# Nanobody Recognition of the Thermoplasma Protein TVG1140833

Target, TVG1140833 protein from Thermoplasma, numbered sequentially: MHSCKVVSVKGREMVVKLDGLMNIHTKVYDSKGQKIGYLIKVMGPVDESYGLVSLDKPDLQEDEIYIN

Starting nanobody (VHH), also numbered sequentially: QVQLVESGGGVVQPGRSLRLSCAASGSISSLDDIGWYRQAPGKQRELVASIDVGDGSTNYADSVKGRFTISRDNSKNTMYLQMNSLKPEDTAVYYCYADRPREDDYGIPYSDKYWGQGTQVTVSS

The predicted pose of the binder on its target:
Amino acid sequence: MHSCKVVSVKGREMVVKLDGLMNIHTKVYDSKGQKIGYLIKVMGPVDESYGLVSLDKPDLQEDEIYIN
Amino acid sequence: QVQLVESGGGVVQPGRSLRLSCAASGSISSLDDIGWYRQAPGKQRELVASIDVGDGSTNYADSVKGRFTISRDNSKNTMYLQMNSLKPEDTAVYYCYADRPREDDYGIPYSDKYWGQGTQVTVSS
Repeated sequence: MHSCKVVSVKGREMVVKLDGLMNIHTKVYDSKGQKIGYLIKVMGPVDESYGLVSLDKPDLQEDEIYIN
Repeated sequence: QVQLVESGGGVVQPGRSLRLSCAASGSISSLDDIGWYRQAPGKQRELVASIDVGDGSTNYADSVKGRFTISRDNSKNTMYLQMNSLKPEDTAVYYCYADRPREDDYGIPYSDKYWGQGTQVTVSS
């Protein structure tokens, strides 16, 4: 799993900083291994990419999330 | 909707075993993740074990690795948690859960999480 910093959360939309190539539609987890959403979009330049995560619950309070 | 019913909890001495069962019914043809959480008095609910329904991979909390085994019987829509070498710190209410994948009106994926009612496990000398 790849650890990603949370940039922002609004409702069910979370933006994270990606550190490598990620597949869209993959599951997203918290630090305790709980599934919290799906990666639905990769944005930005190749060397500074961001991911849009669709959260299962709104306004999740996490500093980091994990993607396979 | 998804309904989950746990069974198999009880009071046991340290070192003994229990097997929990979780029977699923309702809209269960397409589940995402299934598994078990537990909540001890005064503590946050924590993930114990999970199965990814798509690829069958399992995940365990560090505190239960090597002692607990999650499994499922697809023909009975039932999953199990085999708990061996039980310790007093395993005392908690155990909840089964299932994530059901959904899409909103725009096709954006998310999941609903469903919980059972919980079953008490008490490990006491």

All structures and outcomes here are computed: each result is a predicted change in binding, and nothing was measured.

## CDR1 and CDR3 around target Tyr38

Predict the direction in which Pro109Ser/Ser111Glu, a pair of mutations in CDR3, shifts affinity for the target.

Result: Downward; predicted affinity drops sharply, and the starting design remains the parent. In the parent, binder Pro109 lies against target Tyr38 and Ile40, while its backbone hydrogen-bonds to target Ser54. Binder Ser111 hydrogen-bonds to target Lys35 and Tyr38, and its backbone bonds to target Asp56. The candidate yields no reliable pose, so its new contacts cannot be read. One plausible reason is that Glu111 brings a negative charge near target Asp56, but the two mutations are not separated.

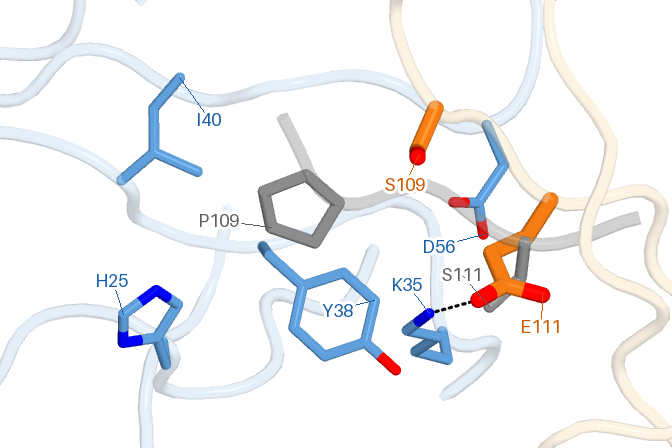
Close-up of Ser111Glu and Pro109Ser, old side chains in gray and new ones in orange, with target His25, Lys35, Tyr38, Ile40 and Asp56 in blue. Throughout, dashed lines are the polar contacts of just the one model drawn; the text counts only contacts that most of the models share.

Would Asp32Leu/Asp104His, one mutation in CDR1 and one in CDR3, disrupt binding to the target?

Result: Yes, binding is predicted to be badly disrupted, and the parent is unchanged. In the parent, binder Asp32 forms salt bridges with target Lys27 and Lys35 and hydrogen-bonds to target Tyr38; its backbone also bonds to Lys27. Binder Asp104 forms a salt bridge with target Arg12. The model cannot place the candidate with confidence. The loss fits the removal of two negative charges that face positive target residues, though the share of each is unknown.

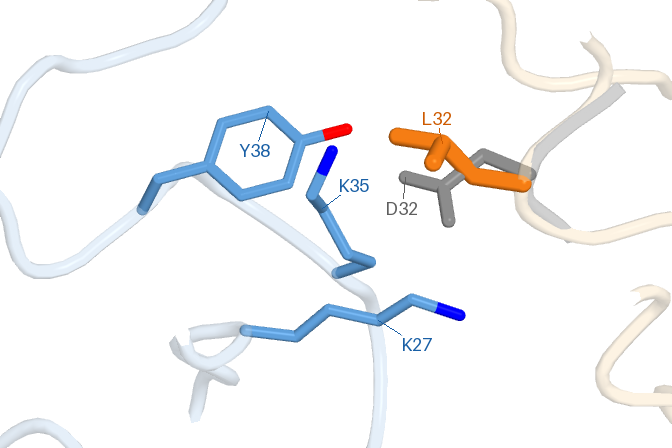
Close-up of Asp32Leu, laid onto the parent's pose, with target Lys27, Lys35 and Tyr38.

True or false: compared with the parent, Asn59Gly/Ile108Leu/Pro109Asp, with one mutation in CDR2 and two in CDR3, changes predicted binding to the target very little.

Result: False; binding is predicted to deteriorate, clearly though less severely than in the previous two candidates. The parent stays. There, binder Asn59 only grazes target Gly33, Ile108 sits against target Ile40, and Pro109 covers target Tyr38 and Ile40. No dependable pose emerges for the candidate. Asp109 probably suits this spot poorly, since it puts a charge where proline met nonpolar Ile40, but the three mutations arrive together.

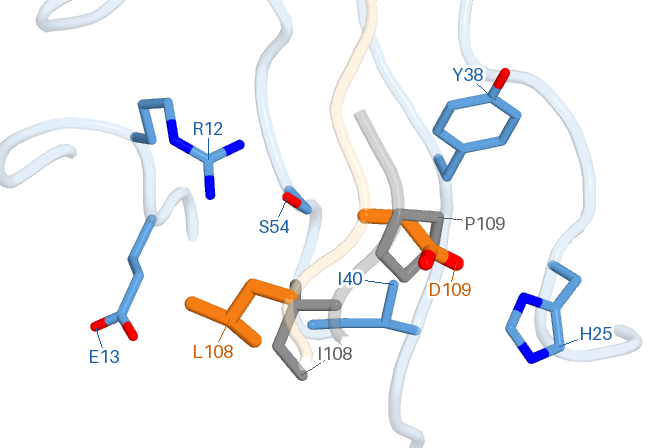
Close-up of Pro109Asp and Ile108Leu, with target Arg12, Glu13, His25, Tyr38, Ile40 and Ser54.

Predict the direction in which Asp33Tyr/Asp99Ala/Ile108Arg/Ser111Gly, one mutation in CDR1 and three in CDR3, shifts affinity for the target.

Result: Downward; a large drop in affinity is predicted, and the parent is kept. In the parent, binder Asp33 forms a salt bridge with target Lys27, Asp99 lies at the edge of contact with target Lys35, Ile108 meets target Ile40, and Ser111 hydrogen-bonds to target Lys35 and Tyr38. The candidate's pose is too uncertain to show what replaces them. Arg108 may contribute to the loss by setting a charge against nonpolar Ile40, but no single mutation can be blamed.

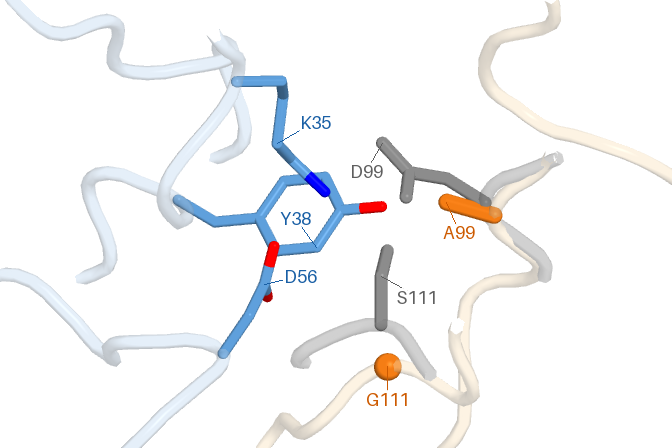
Close-up of Ser111Gly and Asp99Ala, laid onto the parent's pose, with target Lys35, Tyr38 and Asp56.

## All three loops around target Lys27 and Lys35

Would Ser30Ile/Asp33Pro/Asn59Phe/Glu103Tyr, with two mutations in CDR1, one in CDR2 and one in CDR3, disrupt binding to the target?

Result: No, it is predicted to enhance binding greatly, and this candidate becomes the parent. Binder Pro33 gives up the salt bridge Asp33 made with target Lys27 and rests against target Lys35 instead. Phe59 now covers target Lys32 and Gly33, Tyr103 just reaches target His25, and Ile30 finds no steady contact. Elsewhere, binder Asp52 gains a hydrogen bond to target Tyr29, Asp55 one to target Asn68, and Asp99 a salt bridge with target Lys35. Binder Asp32 keeps its salt bridge with Lys27 but loses its other polar contacts. The broad aromatic side chain at 59 may help, but the gain belongs to the group.

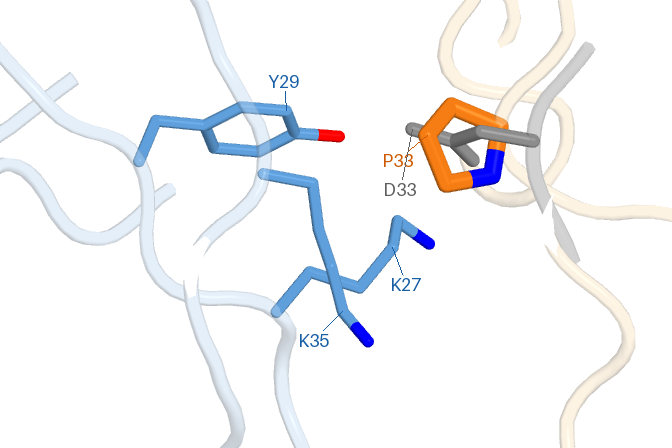
Close-up of Asp33Pro, with target Lys27, Tyr29 and Lys35.

True or false: compared with the parent, Asp52Tyr/Tyr110Trp, a mutation in CDR2 and another in CDR3, changes predicted binding to the target very little.

Result: False; predicted binding deteriorates strongly, so the parent holds. Its binder Asp52 forms a salt bridge with target Lys27 and hydrogen-bonds to target Tyr29, whereas binder Tyr110 has only a marginal contact with target Tyr38. The candidate has no trustworthy modelled pose. Tyrosine at 52 cannot supply the negative charge that pairs with Lys27, which is a likely part of the loss, but Tyr110Trp is not tested separately.

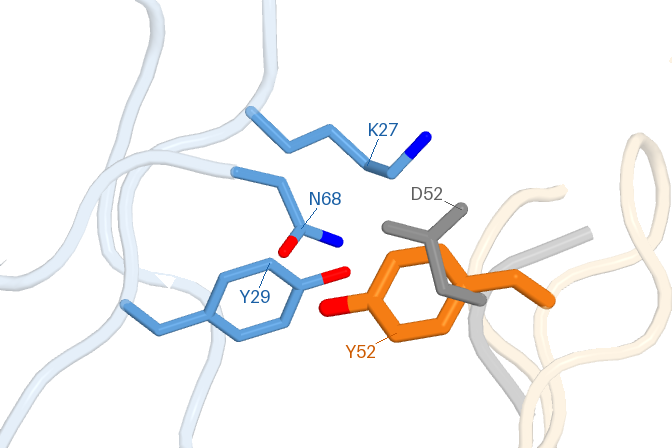
Close-up of Asp52Tyr, laid onto the parent's pose, with target Lys27, Tyr29 and Asn68.

Predict the direction in which Asp32Tyr/Pro101Ser/Ile108Asn/Tyr110Asn, one mutation in CDR1 and three in CDR3, shifts affinity for the target.

Result: Downward; affinity is expected to fall a long way, and the parent does not change. In it, binder Asp32 pairs with target Lys27 through a salt bridge and Ile108 lies against target Ile40. Binder Pro101 and Tyr110 each make slight contact with target Tyr38. The candidate's own interface cannot be modelled confidently. Losing the negative charge at 32 is a reasonable partial explanation, as it was for Asp32Leu, but four mutations change at once.

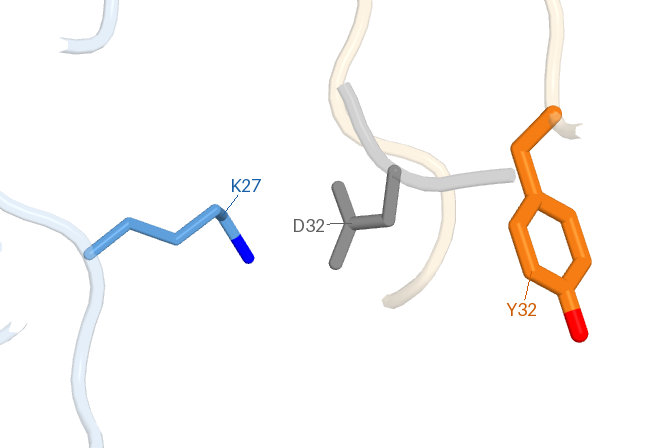
Close-up of Asp32Tyr, laid onto the parent's pose, with target Lys27.

## CDR3 beside target Lys35 and CDR2 beside target Asn68

Would Asp99Glu/Ser111Ala, two mutations in CDR3, disrupt binding to the target?

Result: No, binding is predicted to improve, and the candidate becomes the new parent. Binder Glu99 keeps the salt bridge with target Lys35 and now also rests against that residue, although its negative charge remains close to target Asp56. Ala111 gives up serine's hydrogen bond to Lys35 and only skims target Lys35 and Tyr38. Meanwhile, binder Lys113 no longer has its like charge close to Lys35. Glutamate's longer side chain may offer Lys35 more contact, but the pair does not show which mutation matters.

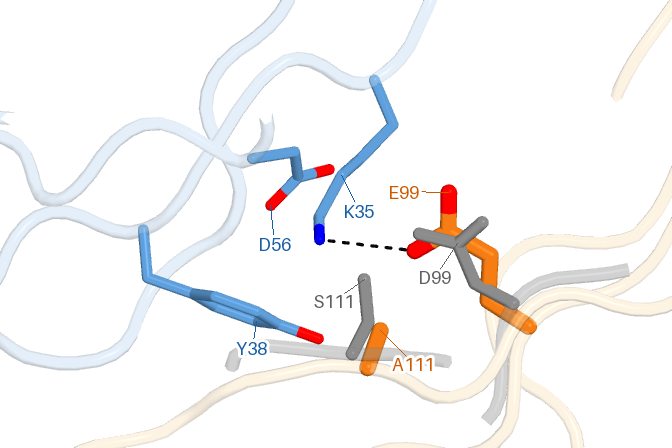
Close-up of Asp99Glu and Ser111Ala, with target Lys35, Tyr38 and Asp56.

True or false: compared with the parent, Gly54Ala/Asp55Ser/Ile108Leu, with two mutations in CDR2 and one in CDR3, changes predicted binding to the target very little.

Result: False; predicted binding improves, and this candidate takes over as the parent. Binder Ala54 retains glycine's faint contact with target Lys27. Ser55 lies against target Asn68, where Asp55 had hydrogen-bonded to it. Leu108 loses the steady contact that Ile108 made with target Ile40, while the unchanged binder Pro33 now reaches Lys27 as well as target Lys35. These mixed changes do not clearly explain the gain. They do show that Ile108Leu can sit within an improved candidate, although it also appeared in a weaker one.

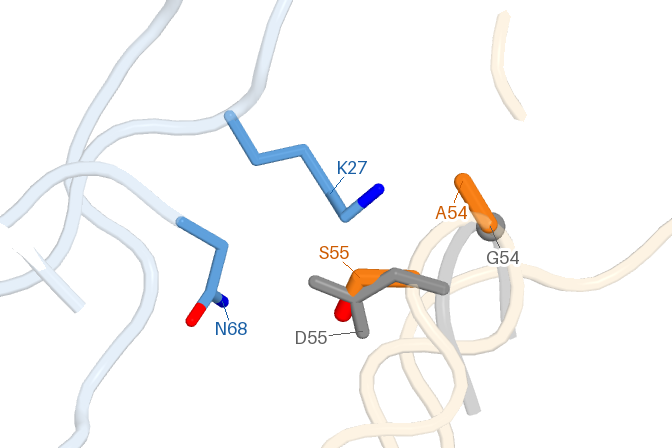
Close-up of Asp55Ser and Gly54Ala, with target Lys27 and Asn68.

## CDR2 against target Tyr29 and Lys32, with its CDR1 and CDR3 neighbours

Predict the direction in which Ser50Gly/Asp52Tyr/Phe59Tyr/Glu99Lys, three mutations in CDR2 and one in CDR3, shifts affinity for the target.

Result: Downward; the predicted drop is large, and the parent is retained. There, binder Asp52 forms a salt bridge with target Lys27 and hydrogen-bonds to target Tyr29 and Asn68. Phe59 covers target Lys32 and Gly33, Glu99 forms a salt bridge with target Lys35, and Ser50 lightly touches Gly33. No firm pose is available for the candidate. Lys99 would set positive charge against positive Lys35, a likely penalty, though its share cannot be isolated.

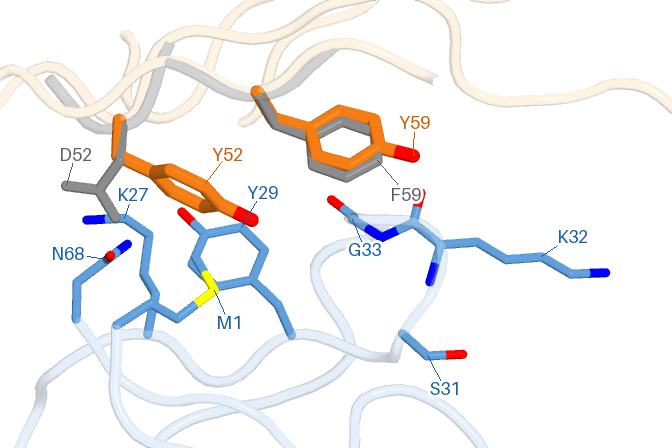
Close-up of Asp52Tyr and Phe59Tyr, laid onto the parent's pose, with target Met1, Lys27, Tyr29, Ser31, Lys32, Gly33 and Asn68.

Would Pro33Asp/Ala111Met, a mutation in CDR1 and one in CDR3, disrupt binding to the target?

Result: Yes, a severe disruption is predicted, and the parent stays in place. Its binder Pro33 rests against target Lys27 and Lys35, and its Ala111 against target Tyr38. The candidate's contacts remain unknown because its pose is unreliable. Charge alone does not explain the result, since Asp33 might be expected to attract the two lysines. The bulk of Met111 may be a problem, but that remains a guess.

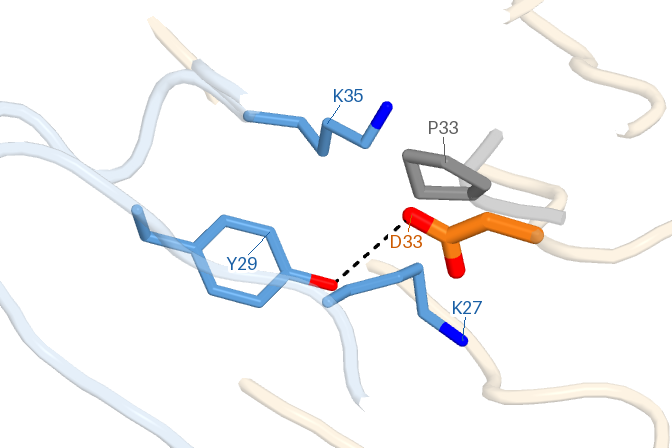
Close-up of Pro33Asp, with target Lys27, Tyr29 and Lys35.

True or false: compared with the parent, Asp52Ser/Ser55Gly/Phe59Arg/Pro109Ala, with three mutations in CDR2 and one in CDR3, changes predicted binding to the target very little.

Result: False; binding is predicted to deteriorate greatly, leaving the parent as it was. The parent's binder Asp52 engages target Lys27, Tyr29 and Asn68, and Ser55 also meets Asn68. Phe59 covers target Lys32 and Gly33, while Pro109 lies against target His25, Tyr38 and Ile40. The model gives no dependable picture of the candidate. Arg59 would bring positive charge towards Lys32 just as Asp52's negative charge disappears, a plausible combined cost.

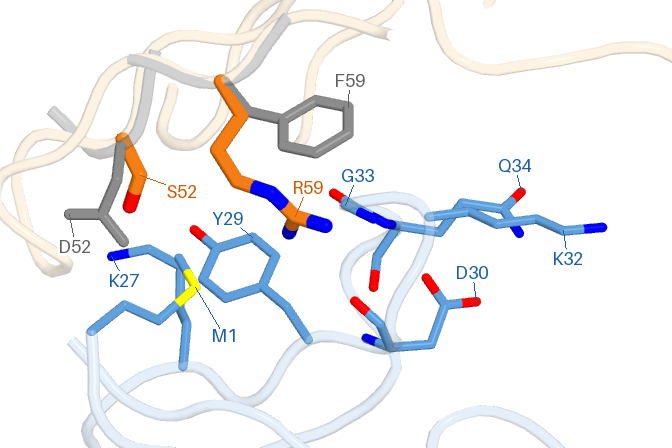
Close-up of Asp52Ser and Phe59Arg, laid onto the parent's pose, with target Met1, Lys27, Tyr29, Asp30, Lys32, Gly33 and Gln34.

Predict the direction in which Asp32Glu/Phe59Tyr/Glu99Asp, one mutation in each CDR, shifts affinity for the target.

Result: Downward; affinity is predicted to drop sharply, and the parent remains. In the parent, binder Asp32 and Glu99 form salt bridges with target Lys27 and Lys35 respectively, and Phe59 covers target Lys32 and Gly33. All three replacements keep the charge or aromatic character, yet the candidate has no confident pose. Side-chain length may matter at 32 and 99, but the contacts cannot settle the cause.

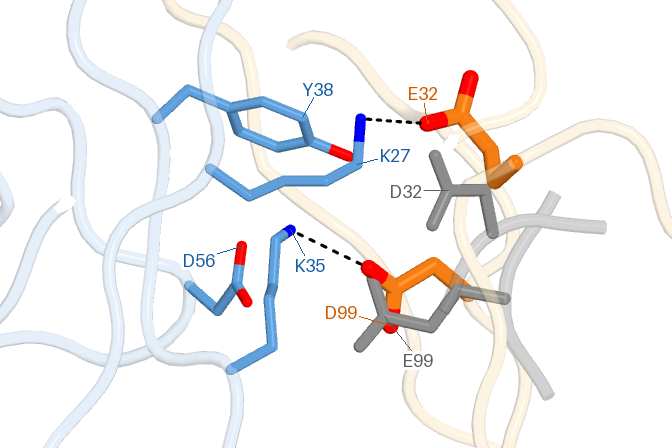
Close-up of Glu99Asp and Asp32Glu, with target Lys27, Lys35, Tyr38 and Asp56.

## CDR2 and CDR3 at the edges of the interface

Would Ser50Ala/Ser57Lys/Phe59Leu/Pro109Ala, three mutations in CDR2 and one in CDR3, disrupt binding to the target?

Result: Yes, binding is predicted to be heavily disrupted, and the parent is not replaced. Here the new contacts can be read, and the whole pose shifts. Binder Leu59 leaves target Lys32 and Gly33 for target Met1 and Tyr29. Ala109 keeps target His25 and Tyr38 but loses Ile40, and Ala50 loses its slight contact with Gly33. Lys57 merely brushes Met1 and Asn68, while framework residue Leu47 no longer reaches target Gln34. Leucine lacks phenylalanine's aromatic surface, which may weaken the hold at 59, but the shift follows four mutations together.

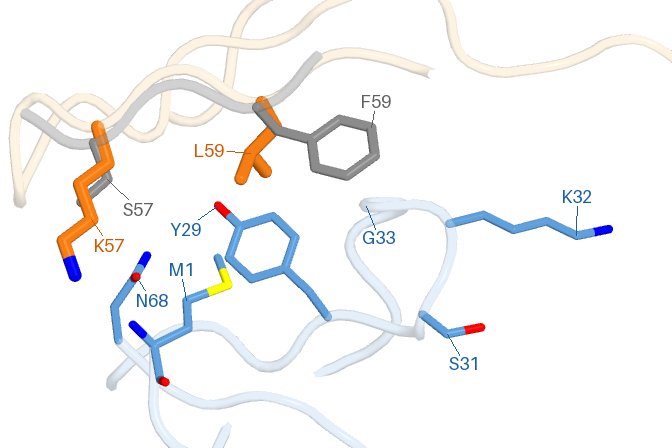
Close-up of Phe59Leu and Ser57Lys, with target Met1, Tyr29, Ser31, Lys32, Gly33 and Asn68.

True or false: compared with the parent, Asp52Gly/Tyr103Arg, one mutation in CDR2 and one in CDR3, changes predicted binding to the target very little.

Result: False; a steep decline in binding is predicted, and the parent is kept. In it, binder Asp52 forms a salt bridge with target Lys27 and hydrogen-bonds to target Tyr29 and Asn68, while Tyr103 lies against target His25. The candidate gives no reliable pose. Glycine has no side chain with which to replace Asp52's contacts, a likely contributor, but the effect of Tyr103Arg cannot be separated.

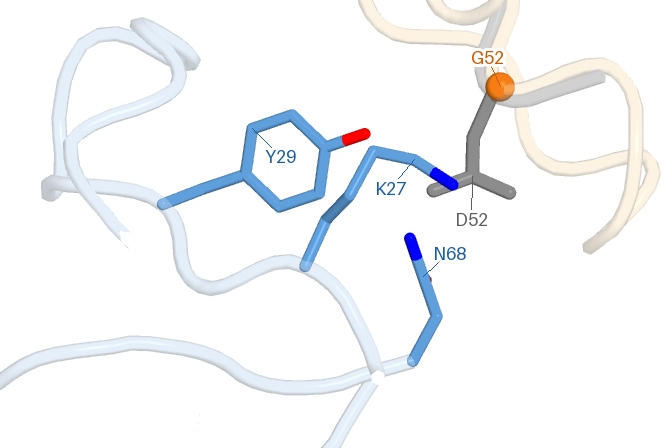
Close-up of Asp52Gly, laid onto the parent's pose, with target Lys27, Tyr29 and Asn68.

Predict the direction in which Pro33Ile/Ser50Thr/Asp52Tyr/Glu99Gln, one mutation in CDR1, two in CDR2 and one in CDR3, shifts affinity for the target.

Result: Downward; a large loss of affinity is predicted, and the parent stands. Its binder Pro33 touches target Lys27 and Lys35, Asp52 pairs with Lys27, Glu99 pairs with Lys35, and Ser50 makes minor contact with target Gly33. The candidate cannot be placed confidently. Tyr52 and Gln99 both lack the negative charge that these lysines meet in the parent, which probably counts against the candidate.

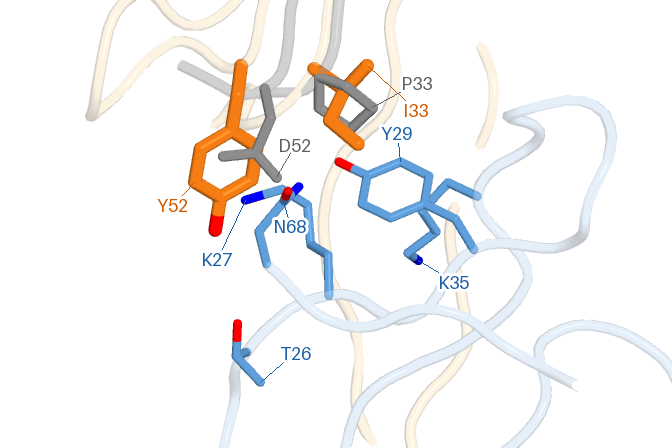
Close-up of Asp52Tyr and Pro33Ile, laid onto the parent's pose, with target Thr26, Lys27, Tyr29, Lys35 and Asn68.

Would Asp52Glu/Ala111Met, a mutation in CDR2 and one in CDR3, disrupt binding to the target?

Result: Yes, predicted binding is strongly disrupted, and the parent is unchanged. There, binder Asp52 bonds to target Lys27, Tyr29 and Asn68, and Ala111 rests against target Tyr38. No trustworthy pose shows what Glu52 or Met111 does. Glutamate preserves the charge, so charge loss is not the answer. The extra length at 52, the extra bulk at 111, or both may be unfavorable.

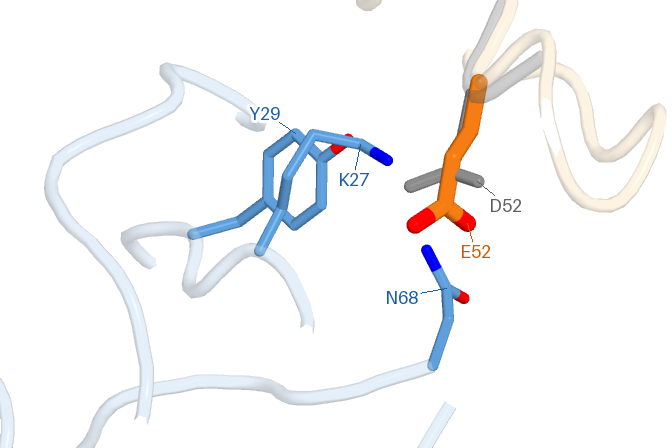
Close-up of Asp52Glu, laid onto the parent's pose, with target Lys27, Tyr29 and Asn68.

## The complete interface and what the target favors

The overall best is the candidate that introduced Gly54Ala/Asp55Ser/Ile108Leu on top of the two earlier improvements. It is predicted to bind far better than the starting design, with a confident modelled interface.

Final design: QVQLVESGGGVVQPGRSLRLSCAASGSISILDPIGWYRQAPGKQRELVASIDVASGSTFYADSVKGRFTISRDNSKNTMYLQMNSLKPEDTAVYYCYAERPRYDDYGLPYADKYWGQGTQVTVSS

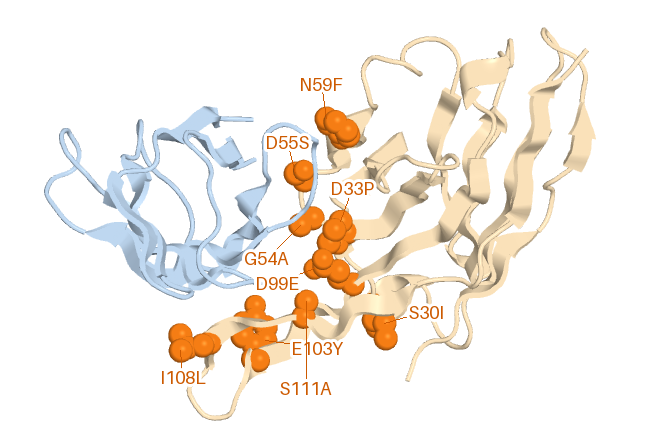
The whole final complex, with the target in pale blue, the binder in pale orange, and the side chains that differ from the start as orange spheres.

The predictions favor a binder that places negative charge opposite the target's lysines. Binder Asp32 and Asp52 face target Lys27, and Glu99 faces target Lys35. Every replacement tried at 32 or 52 accompanies a loss, including glutamate, so aspartate is the safer choice at both. At 99, glutamate appears in an improved design, while alanine, lysine, glutamine and a return to aspartate all appear in losing groups.

Around these charges, the predictions favor compact or aromatic contacts: Pro33 beside target Lys27 and Lys35, Phe59 over target Lys32 and Gly33, Tyr103 against target His25, and Pro109 against target His25, Tyr38 and Ile40. At 111, small alanine is favored beside target Tyr38, whereas methionine appears only in losing pairs. Ser55 suits the neighbourhood of target Asn68.

The choices to avoid are positive charge near target Lys32 or Lys35, and the loss of aspartate at 32 or 52. Replacing Pro109 also looks risky. Because mutations were always tried in groups, these are predicted preferences and not proven effects of single residues.